Engineer: How does this nanobody sit on its target, an AraC family transcriptional regulator from Vibrionaceae?

Target: MQFDVAQPDWFESVSALVISYSCLPWFNIDWFAQALGMTRRTLQRNLKARGLVFKQMKEQARLHKAMELLAYTDLSVAEISWQVGYTDLSNFNRAFKKRCGITPANYRNSLLER

Starting nanobody: QVKLEESGGGLVQAGGSLRLSCAASGSTSSIYSMGWFRQAPGKEREFVADIIIANGITYYADSVKGRFTIYRDNYKNTVYLQMNSLKPEDTAVYYCNAFSSRTLLFYWGQGTQVTVSS

Predicted starting complex, target first:
């Protein structure tokens, strides 16, 4: 049985919005705060209270989407970087390796072993 | 799923104007936004403008605000980019894109060249 869907948890809603919009080039903390009916400062404070930073949430959503695209599509690493909102392939490769421990190409190759 | 066809590029002198068009076909009901990116020689692809299909709200890169206008023709699933007061630094290949709310993917056109001579 689904928990009461008429009153979803605030953090669950915030996370879903970040996941949905993170790849759009104009998606930023000011837009996000306005969409949530609060100031930028209030949003940052609420996130910090949960150990979160908007920039890191956005980056994690983009990198998670990149992992899905590496697993389930034939798109090149360069195309995936554009799909998930990076304008610089080197920055994408660095961010991906920092979070996943290996390059996007090696991540894809590791999936093929199974 | 979504096919995009650009037109309207060309050569223009600085201070001139061009209008780019992008027509969407295929699975267009899931399109959340349509917009434009550009890639200049030796530079990374950069955001230019976007329009949200449902409500018509627009977004622009700072470098084009006040000079470029994006708008939509609801009858044809077509977006336009009116580019005024063009500068040599606007020279680039301009790519139309569409963002799907269903797949969370961008679909891209093949690009159209805009060249602004000094």
């Amino acid at each position: 049985m689904q928990f009461d869907v008429a009153q979803p948890d605030w953090f669950e809603s915030v996370s879903a919005l970040v996941i949905s919009y993170s790849c759009l080039p104009w998606f930023n903390i000011d837009w996000f705060a306005q969409a949530l009916g609060m100031t930028r400062r209030t949003l940052q404070r609420n996130l910090k209270a949960r150990g979160l930073v908007f920039k890191q949430m956005k980056e994690q959503a983009r990198l998670h989407k990149a992992m899905e695209l590496l697993a389930y599509t034939d798109l090149s690493v360069a195309e995936i970087s554009w799909q998930v909102g990076y304008t610089d392939l080197s920055n994408f490769n660095r961010a991906f390796k920092k979070r996943c421990g290996i390059t996007p190409a090696n991540y894809r190759n590791s999936l093929l072993e199974r | 799923q979504v096919k995009l066809e650009e037109s309207g590029g060309g050569l223009v002198q600085a201070g001139g104007s061009l209008r780019l068009s992008c027509a969407a076909s295929g699975s267009t009901s899931s399109i959340y936004s349509m917009g434009w990116f550009r890639q200049a020689p030796g530079k990374e692809r950069e955001f230019v403008a976007d329009i949200i299909i449902a409500n018509g709200i627009t977004y622009y890169a700072d470098s084009v605000k006040g000079r470029f206008t994006i708008y939509r023709d609801n009858y044809k699933n077509t977006v336009y980019l009116q580019m005024n007061s063009l500068k040599p630094e606007d020279t680039a290949v301009y790519y139309c894109n569409a963002f799907s709310s269903r797949t969370l993917l961008f679909y891209w056109g093949q690009g159209t060249q805009v060249t602004v001579s000094s």

Analyst: It gathers around the target's loop from Cys23 to Trp26, with both chains numbered sequentially rather than by an antibody scheme. Nothing here is measured: structures and outcomes alike come from a computational model.

The binder's Tyr32, Phe47, Asp50, Ile52 and Tyr59 surround target Trp26, and Tyr59 also reaches Trp31. In CDR3, Phe99 and Phe106 meet target Leu24, while Leu105 rests against Leu69 and Gln83. Framework residues Phe37 and Arg45 touch target Pro25 and Trp82 respectively, and Glu44 lies near the similarly charged Asp88.

Engineer: What does L105W do in CDR3?

Analyst: It ranks lower than the starting design, our baseline. Tryptophan keeps leucine's contacts with target Leu69 and Gln83 and adds Leu75, but binder Glu44 loses Thr87. The bulkier ring may shift the fit.

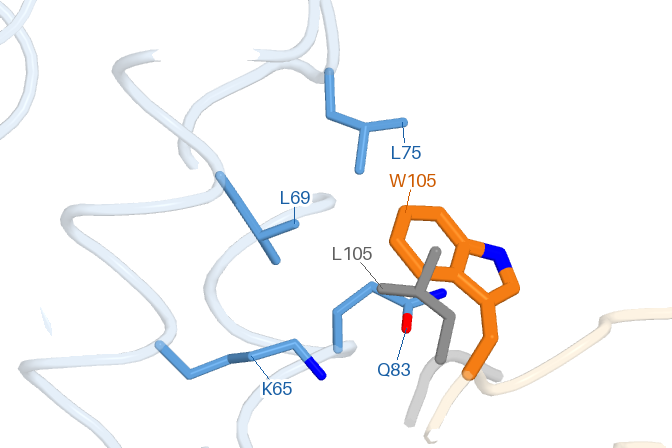
L105W near target Leu69, Leu75 and Gln83, with the old side chain gray, the new one orange and target residues blue. Each close-up shows one of several predicted models, with close polar atoms joined by dashes; the text follows the consensus of the predictions, so the two can differ.

Engineer: And I52W, in CDR2?

Analyst: That candidate ranks far lower. Isoleucine lies against target Trp26, whereas tryptophan yields no reliable docking. A double ring probably crowds this closely surrounded spot.

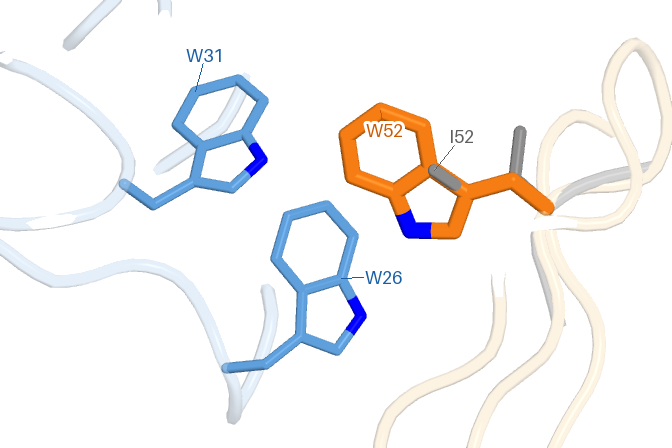
I52W overlaid on the earlier pose, beside target Trp26 and Trp31.

Engineer: What about D50P, in the same CDR?

Analyst: It is predicted to diminish binding sharply. Asp50 touches and hydrogen-bonds to target Trp26. Proline cannot make that side-chain bond and may distort the backbone, and the model finds no convincing complex.

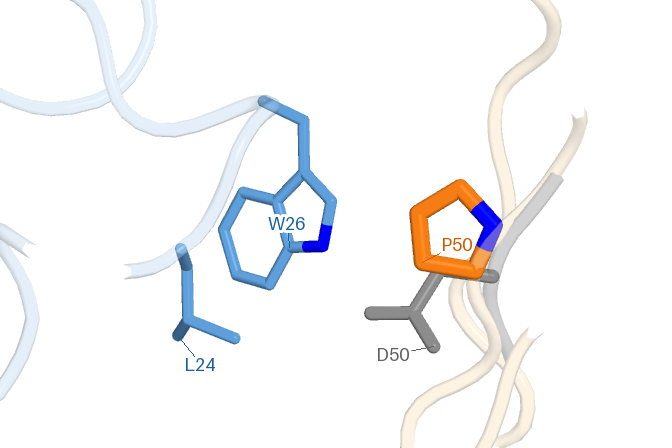
D50P superimposed on the earlier pose, with target Leu24 and Trp26.

Engineer: How does F106H fare in CDR3?

Analyst: It ranks about level, so the baseline stays. Histidine keeps the contact and backbone hydrogen bond with target Gln83, and trades phenylalanine's packing against Cys23 and Leu24 for a hydrogen bond to the Cys23 backbone. Contacts elsewhere come and go, and the changes seem to cancel.

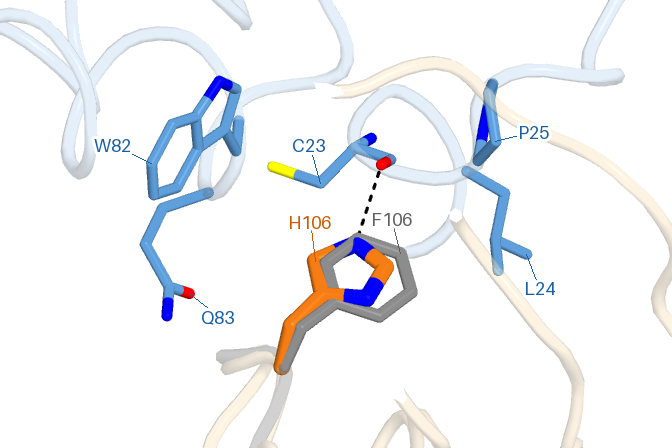
F106H among target Cys23, Leu24 and Gln83.

Engineer: Suppose we make D50L?

Analyst: It ranks much lower, with no dependable pose. Leucine is near aspartate in size but, like proline, cannot accept a side-chain hydrogen bond. That suggests target Trp26 needs a polar partner here.

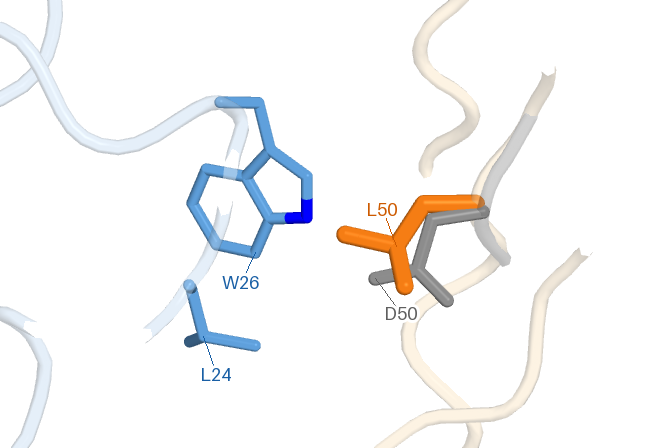
D50L placed on the earlier pose, near target Leu24 and Trp26.

Engineer: What happens with F106Y?

Analyst: Predicted binding diminishes greatly, and the placement becomes uncertain. Since phenylalanine and the smaller histidine both fit by target Cys23 and Gln83, tyrosine's hydroxyl may make the ring too long.

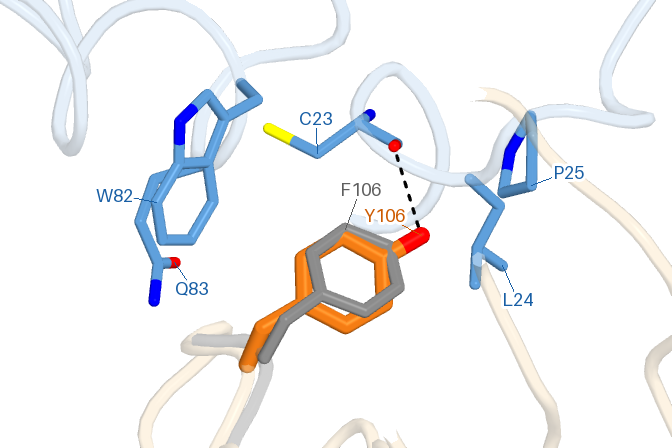
F106Y beside target Cys23, Leu24 and Gln83.

Engineer: And the same swap elsewhere in CDR3, F99Y?

Analyst: This one ranks higher and becomes the baseline. The ring still lies against target Leu24, and tyrosine adds a hydrogen bond to the Ser20 backbone. Here the hydroxyl appears to have a partner within reach.

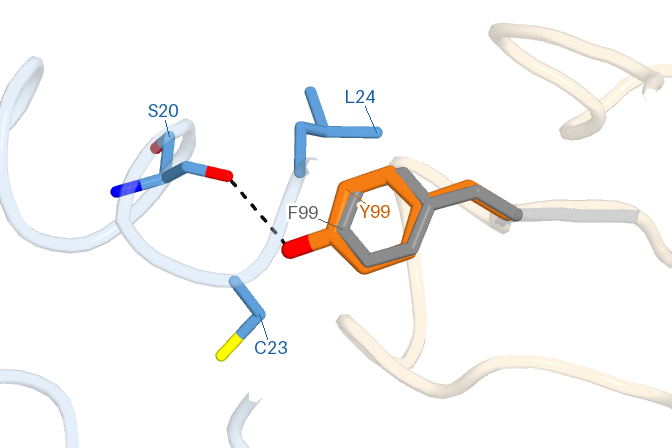
F99Y with target Ser20, Cys23 and Leu24.

Engineer: From there, what does Y99I give?

Analyst: A far lower rank, so Tyr99 stays. No trustworthy pose emerges. Isoleucine lacks both the hydroxyl for target Ser20 and the ring against Leu24. Because phenylalanine docks without a hydroxyl, the ring likely matters in itself.

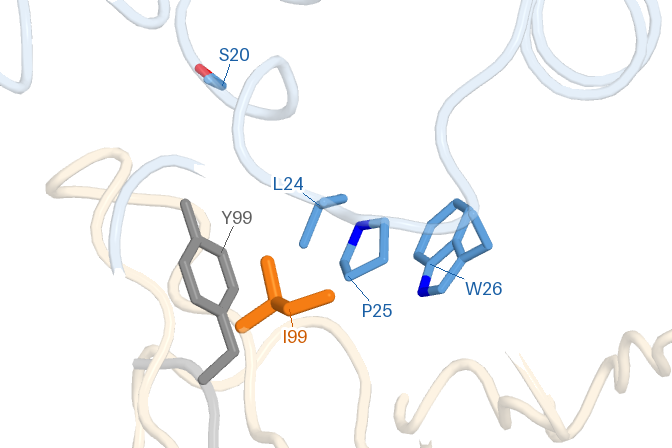
Y99I near target Ser20 and Leu24.

Engineer: How about S101L, also in CDR3?

Analyst: It is predicted to boost binding substantially and joins Tyr99 in the baseline. Serine has no consistent contact, while leucine settles against target Ser20 and Tyr21. The larger, nonpolar side chain probably buries surface that serine leaves exposed.

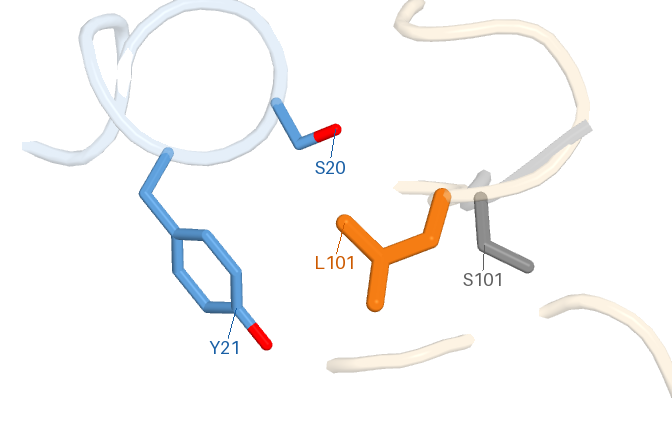
S101L next to target Ser20 and Tyr21.

Engineer: What does Y32I do in CDR1?

Analyst: It ranks far below the baseline. Tyr32 spans target Tyr21, Leu24 and Trp26, but isoleucine reaches only Tyr21. Binder Phe37 also loses Pro25, and Tyr59 loses its hold on Trp31, so the disturbance seems to spread across the interface.

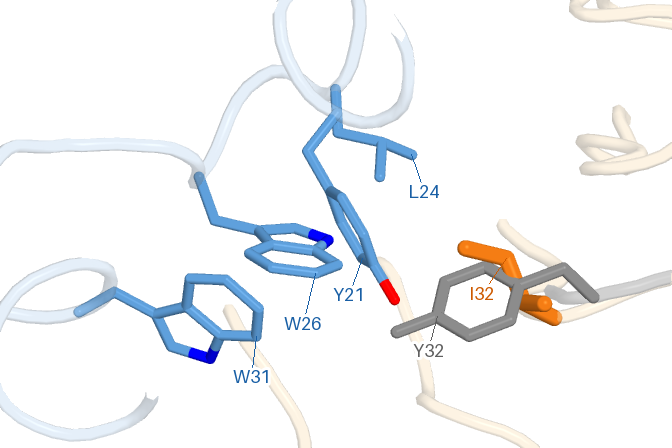
Y32I with target Tyr21, Leu24 and Trp26.

Engineer: And Y59D, in CDR2?

Analyst: The model expects it to diminish binding severely. Tyr59 rests against target Trp26 and Trp31 and hydrogen-bonds to the latter. Short, charged aspartate is probably a poor match for those rings, and no credible docking remains.

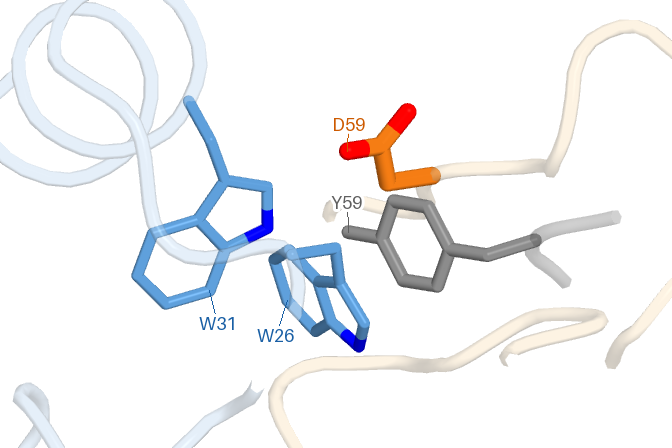
Y59D beside target Trp26 and Trp31.

Engineer: What about Y59A?

Analyst: It also ranks far lower. Alanine still touches target Trp26 but loses both the packing and the hydrogen bond with Trp31. Aspartate's charge is therefore unlikely to be the whole problem.

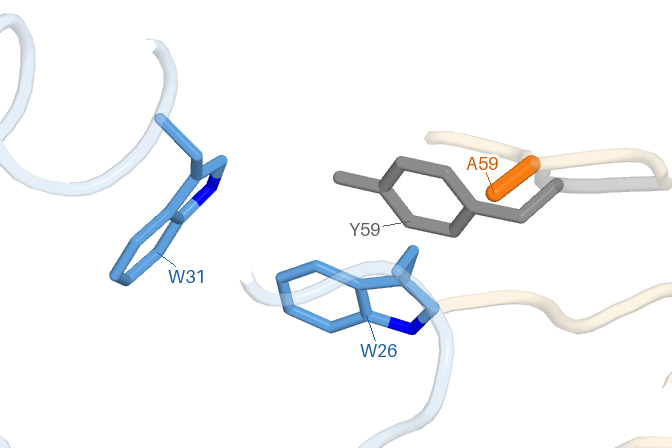
Y59A near target Trp26 and Trp31.

Engineer: How does Y32N compare with the baseline?

Analyst: It ranks lower. Asparagine only grazes target Tyr21 and Leu24 and gives up Trp26, while binder Leu105 picks up a contact with Gln83. Losing the broad ring probably costs packing, though the contacts don't fully explain why asparagine suffers less than isoleucine.

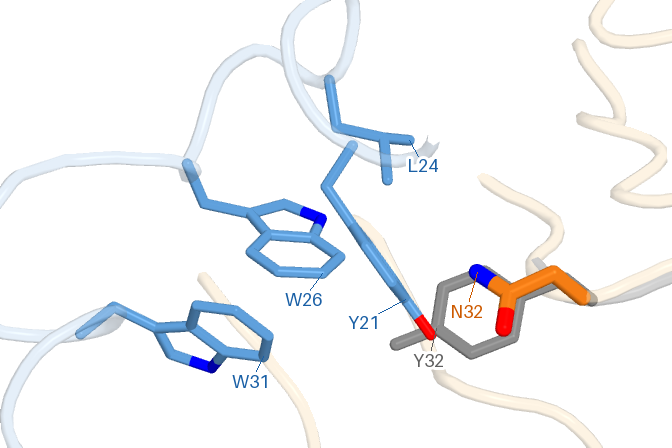
Y32N among target Tyr21, Leu24 and Trp26.

Engineer: And asparagine in CDR2, with Y59N?

Analyst: Its rank is much lower. Asparagine can hydrogen-bond but appears too short for target Trp31, keeping only Trp26. Added contacts from binder Phe47 to Trp26 and Tyr99 to Cys23 do not compensate.

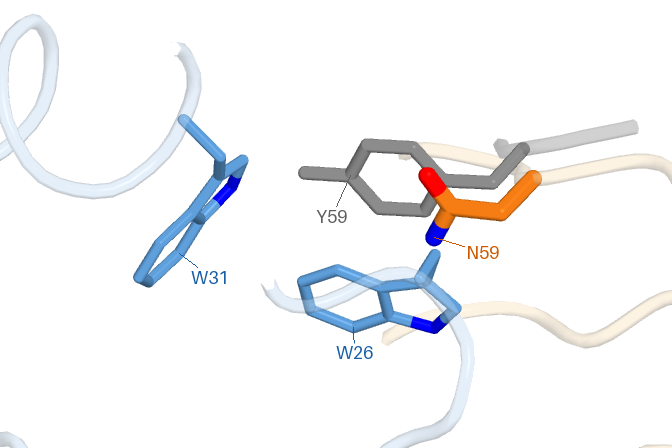
Y59N with target Trp26 and Trp31.

Engineer: What does Y59L bring?

Analyst: Again, predicted binding is greatly diminished. Leucine retains target Trp26 and misses Trp31, with the same gains elsewhere as asparagine. Neither a polar group nor a hydrophobic chain alone seems to replace tyrosine's long, hydroxyl-tipped ring.

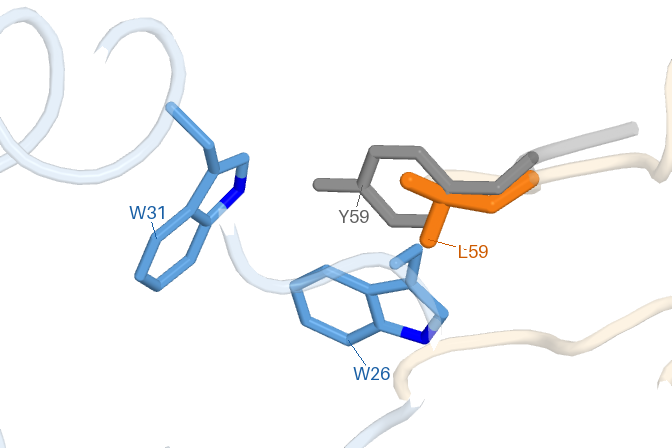
Y59L next to target Trp26 and Trp31.

Engineer: What happens in CDR3 with L104F?

Analyst: The candidate ranks lower. In the baseline, Leu104 touches target Ser20 and hydrogen-bonds through its backbone to Lys65. Phenylalanine keeps the contact but loses the bond, perhaps because its ring nudges the loop aside.

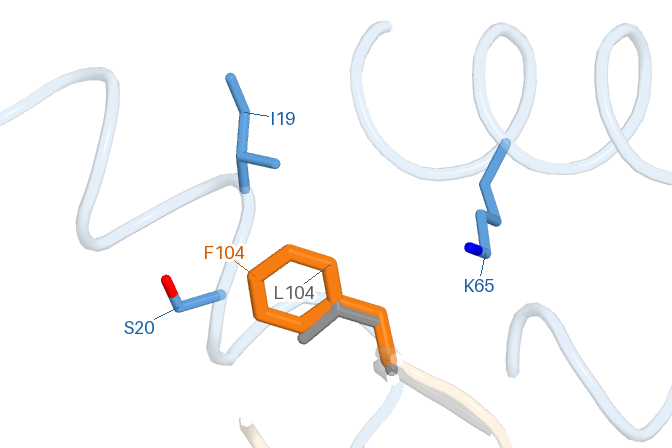
L104F near target Ile19, Ser20 and Lys65.

Engineer: And Y32P?

Analyst: It falls far lower in rank, and the model cannot place it reliably. Proline removes the ring spanning target Tyr21, Leu24 and Trp26, and may also reshape CDR1.

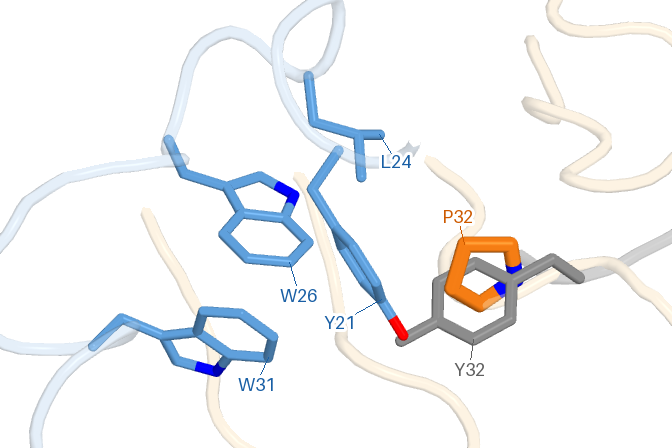
Y32P beside target Tyr21, Leu24 and Trp26.

Engineer: Which design comes out best overall?

Analyst: The one carrying F99Y/S101L. It ranks far higher than the start, and its interface is predicted with confidence.

Final nanobody: QVKLEESGGGLVQAGGSLRLSCAASGSTSSIYSMGWFRQAPGKEREFVADIIIANGITYYADSVKGRFTIYRDNYKNTVYLQMNSLKPEDTAVYYCNAYSLRTLLFYWGQGTQVTVSS

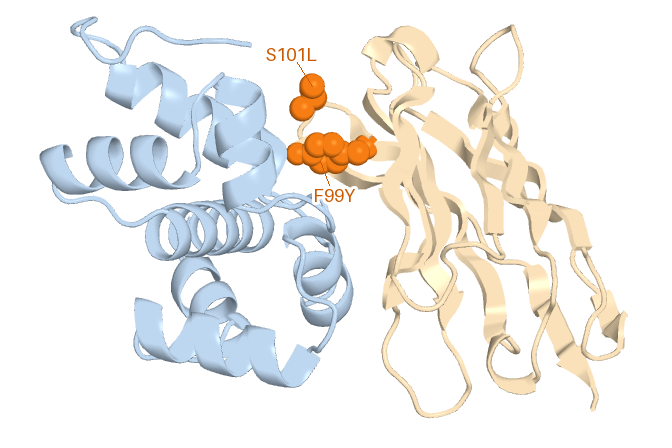
The final complex, with the target pale blue, the binder pale orange and the side chains of F99Y/S101L as orange spheres.

Engineer: So what does this target want from a binder?

Analyst: The predictions favor a close fit around its Leu24 and Trp26, extended toward Trp31 on one side and Ser20 and Tyr21 on the other. On the binder, that means Tyr32 to span Tyr21, Leu24 and Trp26, Asp50 to hydrogen-bond to Trp26, a compact Ile52 beside it, and Tyr59 to reach Trp31.

In CDR3, they favor an aromatic ring at 99, preferably tyrosine for its bond to the Ser20 backbone, and hydrophobic leucine at 101. Leu104 keeps its backbone bond to target Lys65, and position 106 accepts phenylalanine or histidine.

They disfavor removing the rings at 32, 59 and 99, placing leucine or proline at 50, and lengthening 106 to tyrosine. Bulky aromatics at 52, 104 and 105 also rank lower, so added size seems to help only where there is open surface to cover.